Researcher: The target is GlbO, a bacterial group 2 truncated hemoglobin, and the binder is a 78-residue minibinder.

Target sequence: MAAPENFYEAVGGEQTFHRIVGRFYELVAKDEVLRPLYPDEDLGAAEERLRMFLVQYWGGPHTYSMQRGHPRLRMRHVPFRIGPTERDAWLRCMRIAVDEADLSDAHRAVLWDYLQMAANSLVNSPTS

Starting binder sequence: SEEAELAFEIFMLAGEAELEYMETGDERVLERALREHERLVERLMKVNKRQGRENEEVEEIYRAYGKEMVREFRRRKQ

The predicted pose of the binder on its target:
Amino acid sequence: MAAPENFYEAVGGEQTFHRIVGRFYELVAKDEVLRPLYPDEDLGAAEERLRMFLVQYWGGPHTYSMQRGHPRLRMRHVPFRIGPTERDAWLRCMRIAVDEADLSDAHRAVLWDYLQMAANSLVNSPTS
Amino acid sequence: SEEAELAFEIFMLAGEAELEYMETGDERVLERALREHERLVERLMKVNKRQGRENEEVEEIYRAYGKEMVREFRRRKQ
């Protein structure tokens, strides 16, 4: 009867993204390459922003776009720019988080394709 | 890799289509975007097949993404 409407619902909705992003930031907190990129002592605000972004991107509630408004920016807007070293650390942490989330092989592959694109977009962002 | 480059193009296309559609309201933007999305997905699936990574569920997810994108953009505009 109730087939999922979108990727977000198909993978388990809010709980799945809370788990992935939460685990990711646990790893970031201990990662000597990534941790300095976040100026705040508490990573909670960064975690919430990334979770809301991914939730909206995959078809969940639109809380993120009410705060910023420009659609293309959600693919590239993280508060900082990174080089290849930081991109690789980001992907290393995200790989662990995604692999632990108990996704089907197909959903994991598509989500991973996206996350690789997102990380590479961060490296290619212009400097100001 | 060729697979990663095609996936990048798929997701970038969606972002560019969203921007243009939200600015113009032109339904032809969505029609063009869905057509191009389907072409990119077909190319990605051919690459995956040549590399021994063919997966019908992955193909279905990518095709559904295109339809979900179009439906969502129309909803936001209304």
């Amino acid at each position: 009867m109730a087939a999922p409407e979108n990727f977000y619902e198909a993978v388990g909705g809010e709980q799945t993204f809370h788990r992935i992003v939460g685990r990711f930031y646990e790893l970031v907190a201990k990662d000597e390459v990534l941790r300095p990129l976040y100026p705040d002592e508490d990573l909670g605000a960064a975690e919430e922003r990334l979770r809301m972004f991914l939730v909206q991107y995959w078809g969940g509630p639109h809380t993120y776009s009410m705060q910023r408004g420009h659609p293309r920016l959600r693919m590239r807007h993280v508060p900082f720019r990174i080089g290849p070293t930081e991109r690789d650390a980001w992907l290393r942490c995200m790989r662990i988080a995604v692999d632990e989330a108990d996704l089907s092989d197909a959903h994991r592959a598509v989500l991973w394709d996206y996350l690789q694109m997102a990380a590479n977009s961060l490296v290619n962002s212009p400097t100001s | 890799s060729e697979e990663a480059e095609l996936a990048f193009e798929i997701f970038m296309l969606a972002g560019e289509a969203e921007l243009e559609y939200m600015e113009t309201g032109d339904e032809r933007v969505l029609e063009r975007a869905l057509r191009e999305h389907e072409r990119l997905v077909e190319r990605l699936m051919k690459v995956n097949k040549r590399q021994g990574r063919e997966n019908e569920e992955v193909e279905e997810i990518y095709r559904a993404y295109g339809k979900e994108m179009v439906r969502e953009f129309r909803r936001r505009k209304q």

Where do they meet?

Modeller: Binder helices 1 and 3 lie against a mostly helical site that includes target F7, Y57, W58, A106, H107, V110, D113, Y114 and M117, with E5, N6, H62 and H70 in loops. All the structures and effects here are computed predictions about the interface, not measurements. Each variant is compared with the parent sequence, meaning the best design so far.

Researcher: Binder A7, in helix 1, rests against target D113. What does A7→L do?

Modeller: It is predicted to be advantageous, and L7 enters the parent sequence. Leucine reaches target M117 as well as D113, so the larger side chain probably fills space that alanine leaves open. The pose also shifts: the backbone of binder F11 gains a hydrogen bond to target Y57, while binder E57 and E68 meet target A106 and E5, respectively.

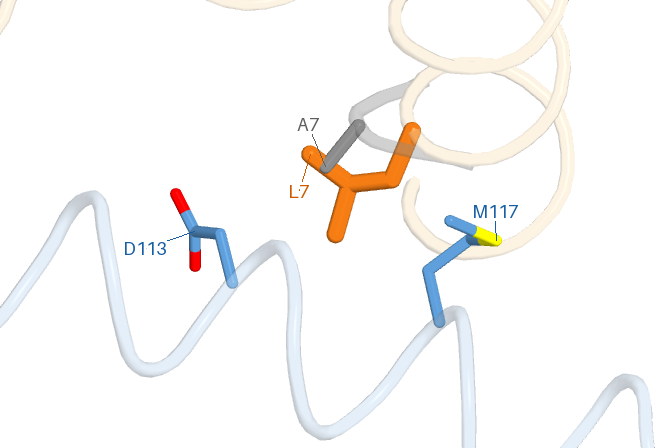
Binder A7→L, with the old side chain in gray, the new one in orange, and target D113 and M117 in blue. Only one of the repeated predictions is pictured each time, with dashes for its possible hydrogen bonds; a bond that most other predictions lack is treated as absent in the text.

Researcher: Binder L7 now touches target D113 and M117, and binder V58, in helix 3, touches target A106. What about L7→D with V58→L?

Modeller: The predicted loss is large, so the parent sequence stays. No reliable pose emerges from which to read contacts. Aspartate may be repelled by target D113, or leucine may crowd A106, but the pair does not separate these possibilities.

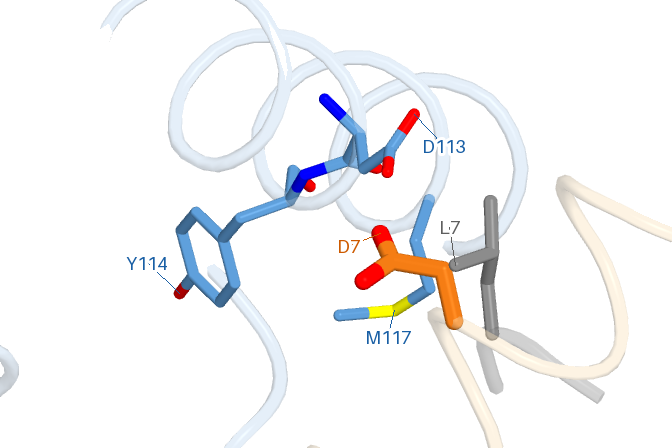
Binder L7→D, laid onto the earlier design's pose, with target D113, Y114 and M117.

Researcher: In helix 1, binder F8 lies against target M117; in helix 3, binder E72 hydrogen-bonds to target H62. How do F8→Y and E72→N fare together?

Modeller: They bring a predicted gain, and both carry forward. Y8 keeps an aromatic ring against target M117, N72 only grazes target N6, and binder R71 gains a salt bridge with target E5. Removing a neighbouring negative charge might free R71 for that pairing, though neither replacement can be credited alone.

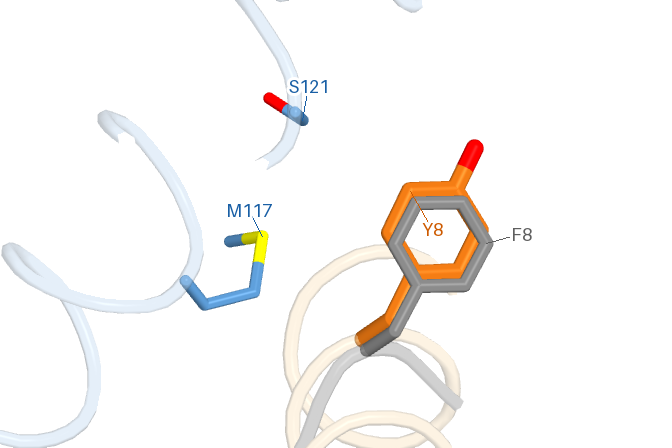
Binder F8→Y with target M117 and S121.

Researcher: Binder A14, in helix 1, has no consistent contact with the target. What happens with A14→K?

Modeller: This replacement is predicted to be advantageous and joins the parent sequence. Lysine lies against target Y57 and hydrogen-bonds to its backbone. It likely spans a gap that alanine cannot, offering a hydrocarbon stem for packing and an amino group for bonding. Binder M12 also comes into contact with target L73.

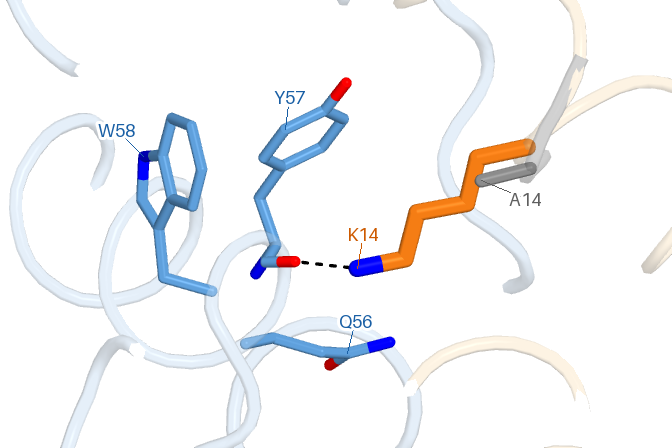
Binder A14→K with target Q56, Y57 and W58.

Researcher: In helix 3, binder Y65 touches target Y57 and W58 and hydrogen-bonds to Y57, while binder K77 makes no lasting contact. What of Y65→L with K77→Y?

Modeller: The result is a predicted gain, and both are kept. L65 sits against target F7 and W58, and Y77 just brushes target H62. The hydrogen bond from position 65 disappears, as does one between binder E18 and target H70. Leucine may fit the aromatic patch well enough to compensate, but its effect is not isolated.

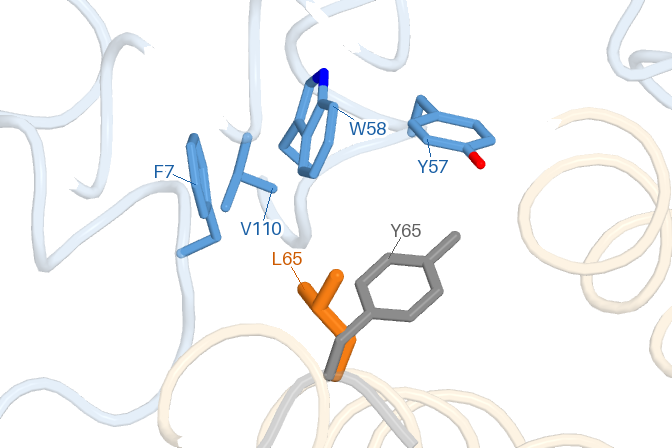
Binder Y65→L with target F7, Y57, W58 and V110.

Researcher: Also in helix 3, binder E68 touches target N6 and hydrogen-bonds to the backbone of target F7. Binder R76 both touches and hydrogen-bonds to target H62. How about E68→L with R76→N?

Modeller: Together they are predicted to be damaging, and neither is kept. N76 preserves the interactions with H62. L68 lies against target E5 and N6, but its side chain cannot accept the hydrogen bond from the F7 backbone, which is a plausible cause of the loss.

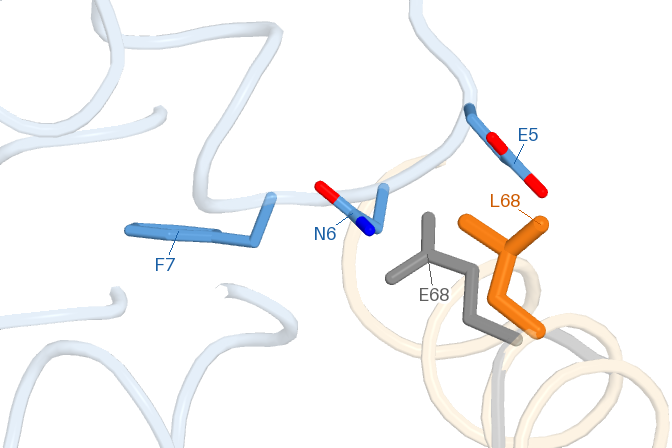
Binder E68→L with target E5, N6 and F7.

Researcher: Binder L19, in helix 1, leans on target H70. What does L19→S do?

Modeller: It is predicted to be tolerated, leaving the parent sequence as it is. Serine only skims target H70, P71 and R72, and binder R76 gains a hydrogen bond to the backbone of target Q56. Leucine's packing against this loop seems to contribute little.

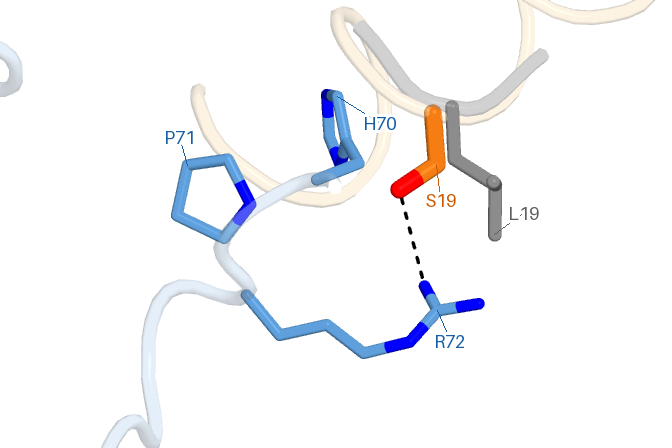
Binder L19→S with target H70, P71 and R72.

Researcher: In helix 3, binder E57 grazes target A106, and binder I61 nestles among target F7, A106, H107 and V110. What follows from E57→L with I61→Y?

Modeller: A large predicted loss, so both are dropped. The variant has no dependable pose. Tyrosine may be too bulky for the space that isoleucine occupies, although a contribution from E57→L cannot be excluded.

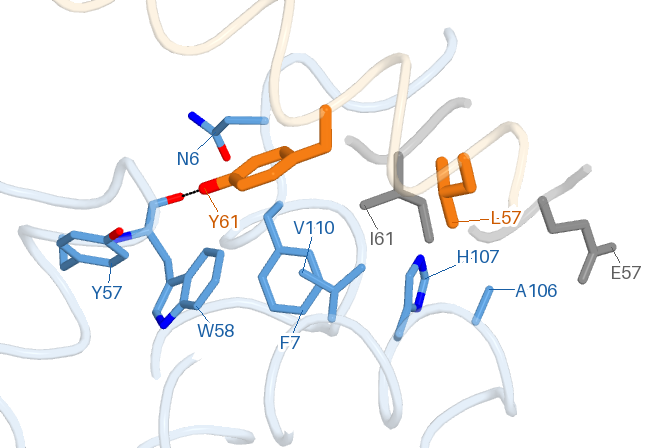
Binder I61→Y and E57→L with nearby target residues, including F7, A106, H107 and V110.

Researcher: In helix 1, binder F11 contacts target Y57, W58, D113, Y114 and M117, and its backbone hydrogen-bonds to Y57. Binder M12 touches target M117. What about F11→I with M12→Q?

Modeller: The prediction is essentially unchanged, and the parent sequence stands. I11 retains only target Y114 and M117, and Q12 has no regular partner. Binder A4 and L7 pick up contact with M117, and binder R76 bonds to the target Q56 backbone. These additions may offset the lost packing, but the contacts do not clearly explain the result.

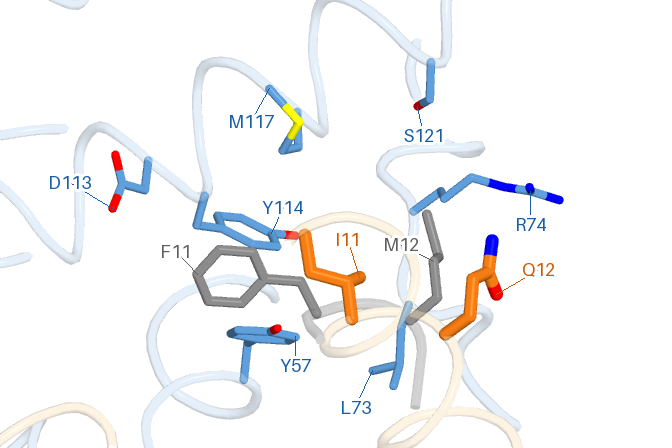
Binder F11→I and M12→Q with nearby target residues, including Y57, D113, Y114 and M117.

Researcher: Binder Q51, in helix 2, has no persistent target contact. And Q51→S?

Modeller: That is predicted to be neutral and is not carried forward. Serine does not engage the target either, which probably explains the outcome. Elsewhere, binder Y8 meets target S121 and binder R76 bonds to the target Q56 backbone, without evident benefit.

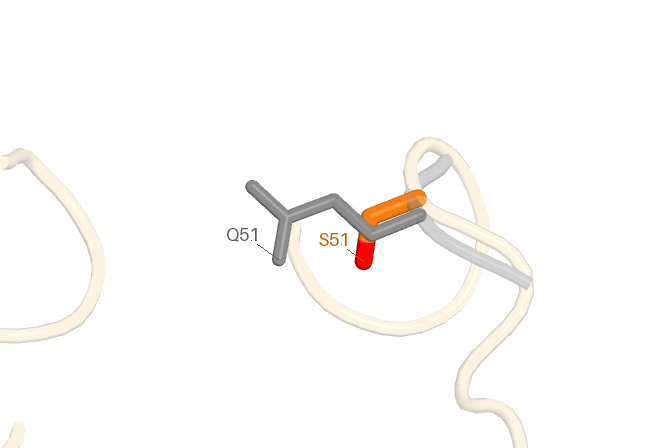
Binder Q51→S, with no target residue close enough to be drawn.

Researcher: Returning to binder L19 and its contact with target H70, how does L19→T fare?

Modeller: There is no appreciable predicted gain or loss, so L19 remains. Threonine makes only glancing contact with target R72. As with serine, this suggests that the position does not need a large hydrophobic side chain.

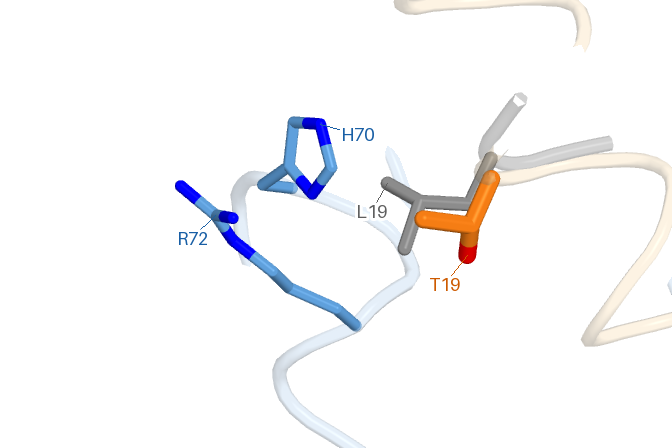
Binder L19→T with target H70 and R72.

Researcher: In helix 3 of the current parent sequence, N72 hydrogen-bonds to target H62 and R75 forms a salt bridge with target E5. What do N72→E and R75→E do?

Modeller: The pair is predicted to be tolerated, though it is not adopted. E72 still bonds to H62, while E75 loses contact with E5. Binder L7 and Y8 gain packing against target M117 and S121, respectively. The salt bridge may be worth little, as is common when water competes for surface charges.

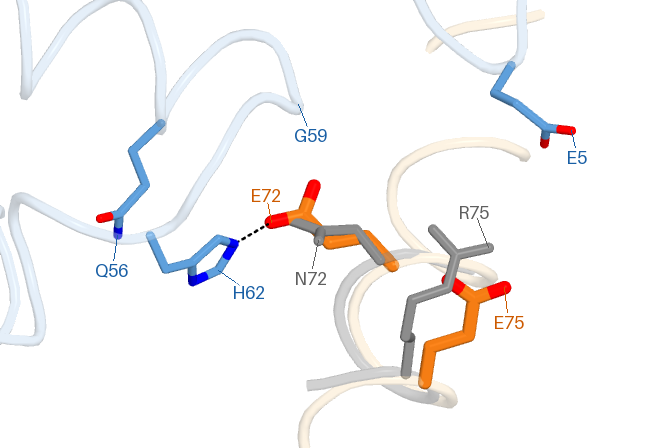
Binder N72→E and R75→E with target E5, Q56, G59 and H62.

Researcher: What if binder I61, among target F7, A106, H107 and V110, undergoes I61→L?

Modeller: The variant is predicted to be about level with the parent sequence, which keeps I61. Leucine holds on to A106, H107 and V110 but loses target F7. A branched hydrophobic side chain of the same size apparently serves about as well.

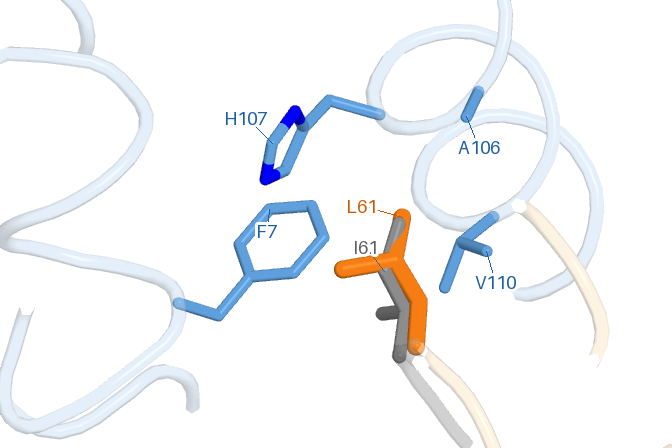
Binder I61→L with target F7, A106, H107 and V110.

Researcher: Binder L13, in helix 1, makes no sustained target contact, and binder R75 pairs with target E5. What about L13→I with R75→V?

Modeller: These are predicted to be tolerated, with no change to the parent sequence. Neither new residue holds a target contact. The salt bridge again disappears without a clear cost, supporting the inference that it is dispensable.

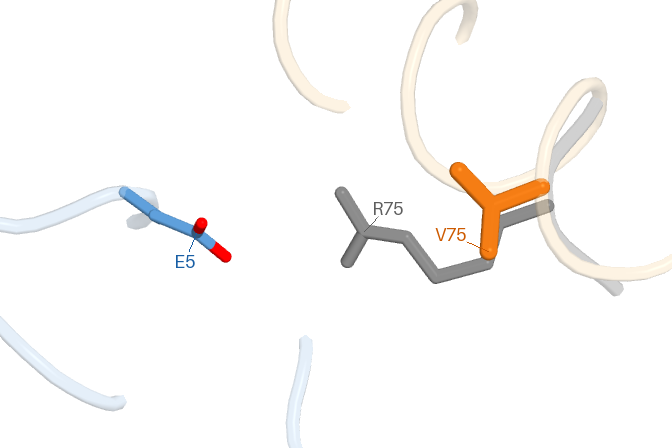
Binder R75→V with target E5.

Researcher: In the current parent sequence, binder L7 rests on target D113. What does L7→R do?

Modeller: Little changes in the prediction, and L7 stays. Arginine lies against D113 and forms a salt bridge with it, binder E3 no longer sits near that like charge, and binder R76 bonds to the target Q56 backbone. However, binder F11 loses contact with target W58, so better charge pairing may be offset by poorer packing.

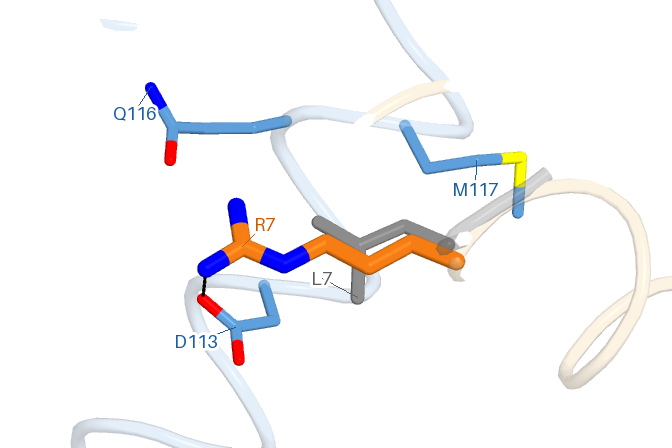
Binder L7→R with target D113, Q116 and M117.

Researcher: And I61→M, where the binder's isoleucine touches target F7, A106, H107 and V110?

Modeller: It is predicted to be damaging, so I61 is retained. Methionine touches the same residues, binder E57 gains packing against target A106, and binder R71 forms a salt bridge with target E5. The contacts therefore do not explain the loss. Perhaps a flexible, unbranched chain fits less snugly than isoleucine or leucine.

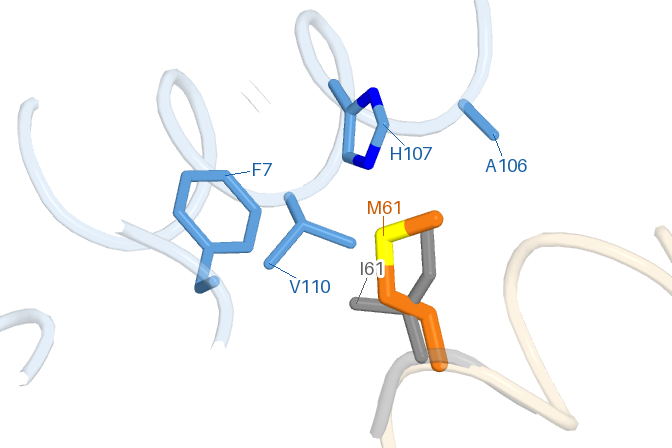
Binder I61→M with target F7, A106, H107 and V110.

Researcher: Which design comes out best overall?

Modeller: The one carrying A7→L, F8→Y, A14→K, Y65→L, E72→N and K77→Y. It shows a large predicted gain over the start, and its interface is modelled with confidence.

Its sequence is: SEEAELLYEIFMLKGEAELEYMETGDERVLERALREHERLVERLMKVNKRQGRENEEVEEIYRALGKEMVRNFRRRYQ

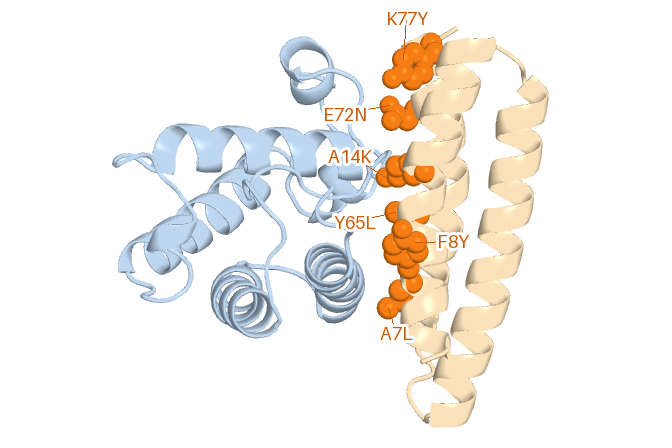
The whole final complex, with the target in pale blue, the binder in pale orange, and side chains that differ from the start as orange spheres.

Researcher: What does this target want from a binder?

Modeller: On binder helix 1, the predictions favor longer side chains than alanine at positions 7 and 14: leucine or arginine at 7, beside target D113, and lysine at 14, reaching target Y57. Binder Y8 and F11 cover the surface around target M117, although F11→I is tolerated alongside M12→Q.

On helix 3, they favor isoleucine or leucine at 61, against target A106, H107 and V110, with binder Y62 alongside, touching V110 and bonding to D113. Leucine at 65, against target F7 and W58, and a hydrogen-bond acceptor at 68, for the target F7 backbone, also appear favored, though that evidence, like the evidence for Y8, comes from paired replacements. Binder positions 19, 51 and 75 look permissive.

The predictions argue against methionine at binder position 61. With less certainty about the individual cause, they also argue against tyrosine at 61, leucine at 68, and aspartate at 7, next to the target's negatively charged D113.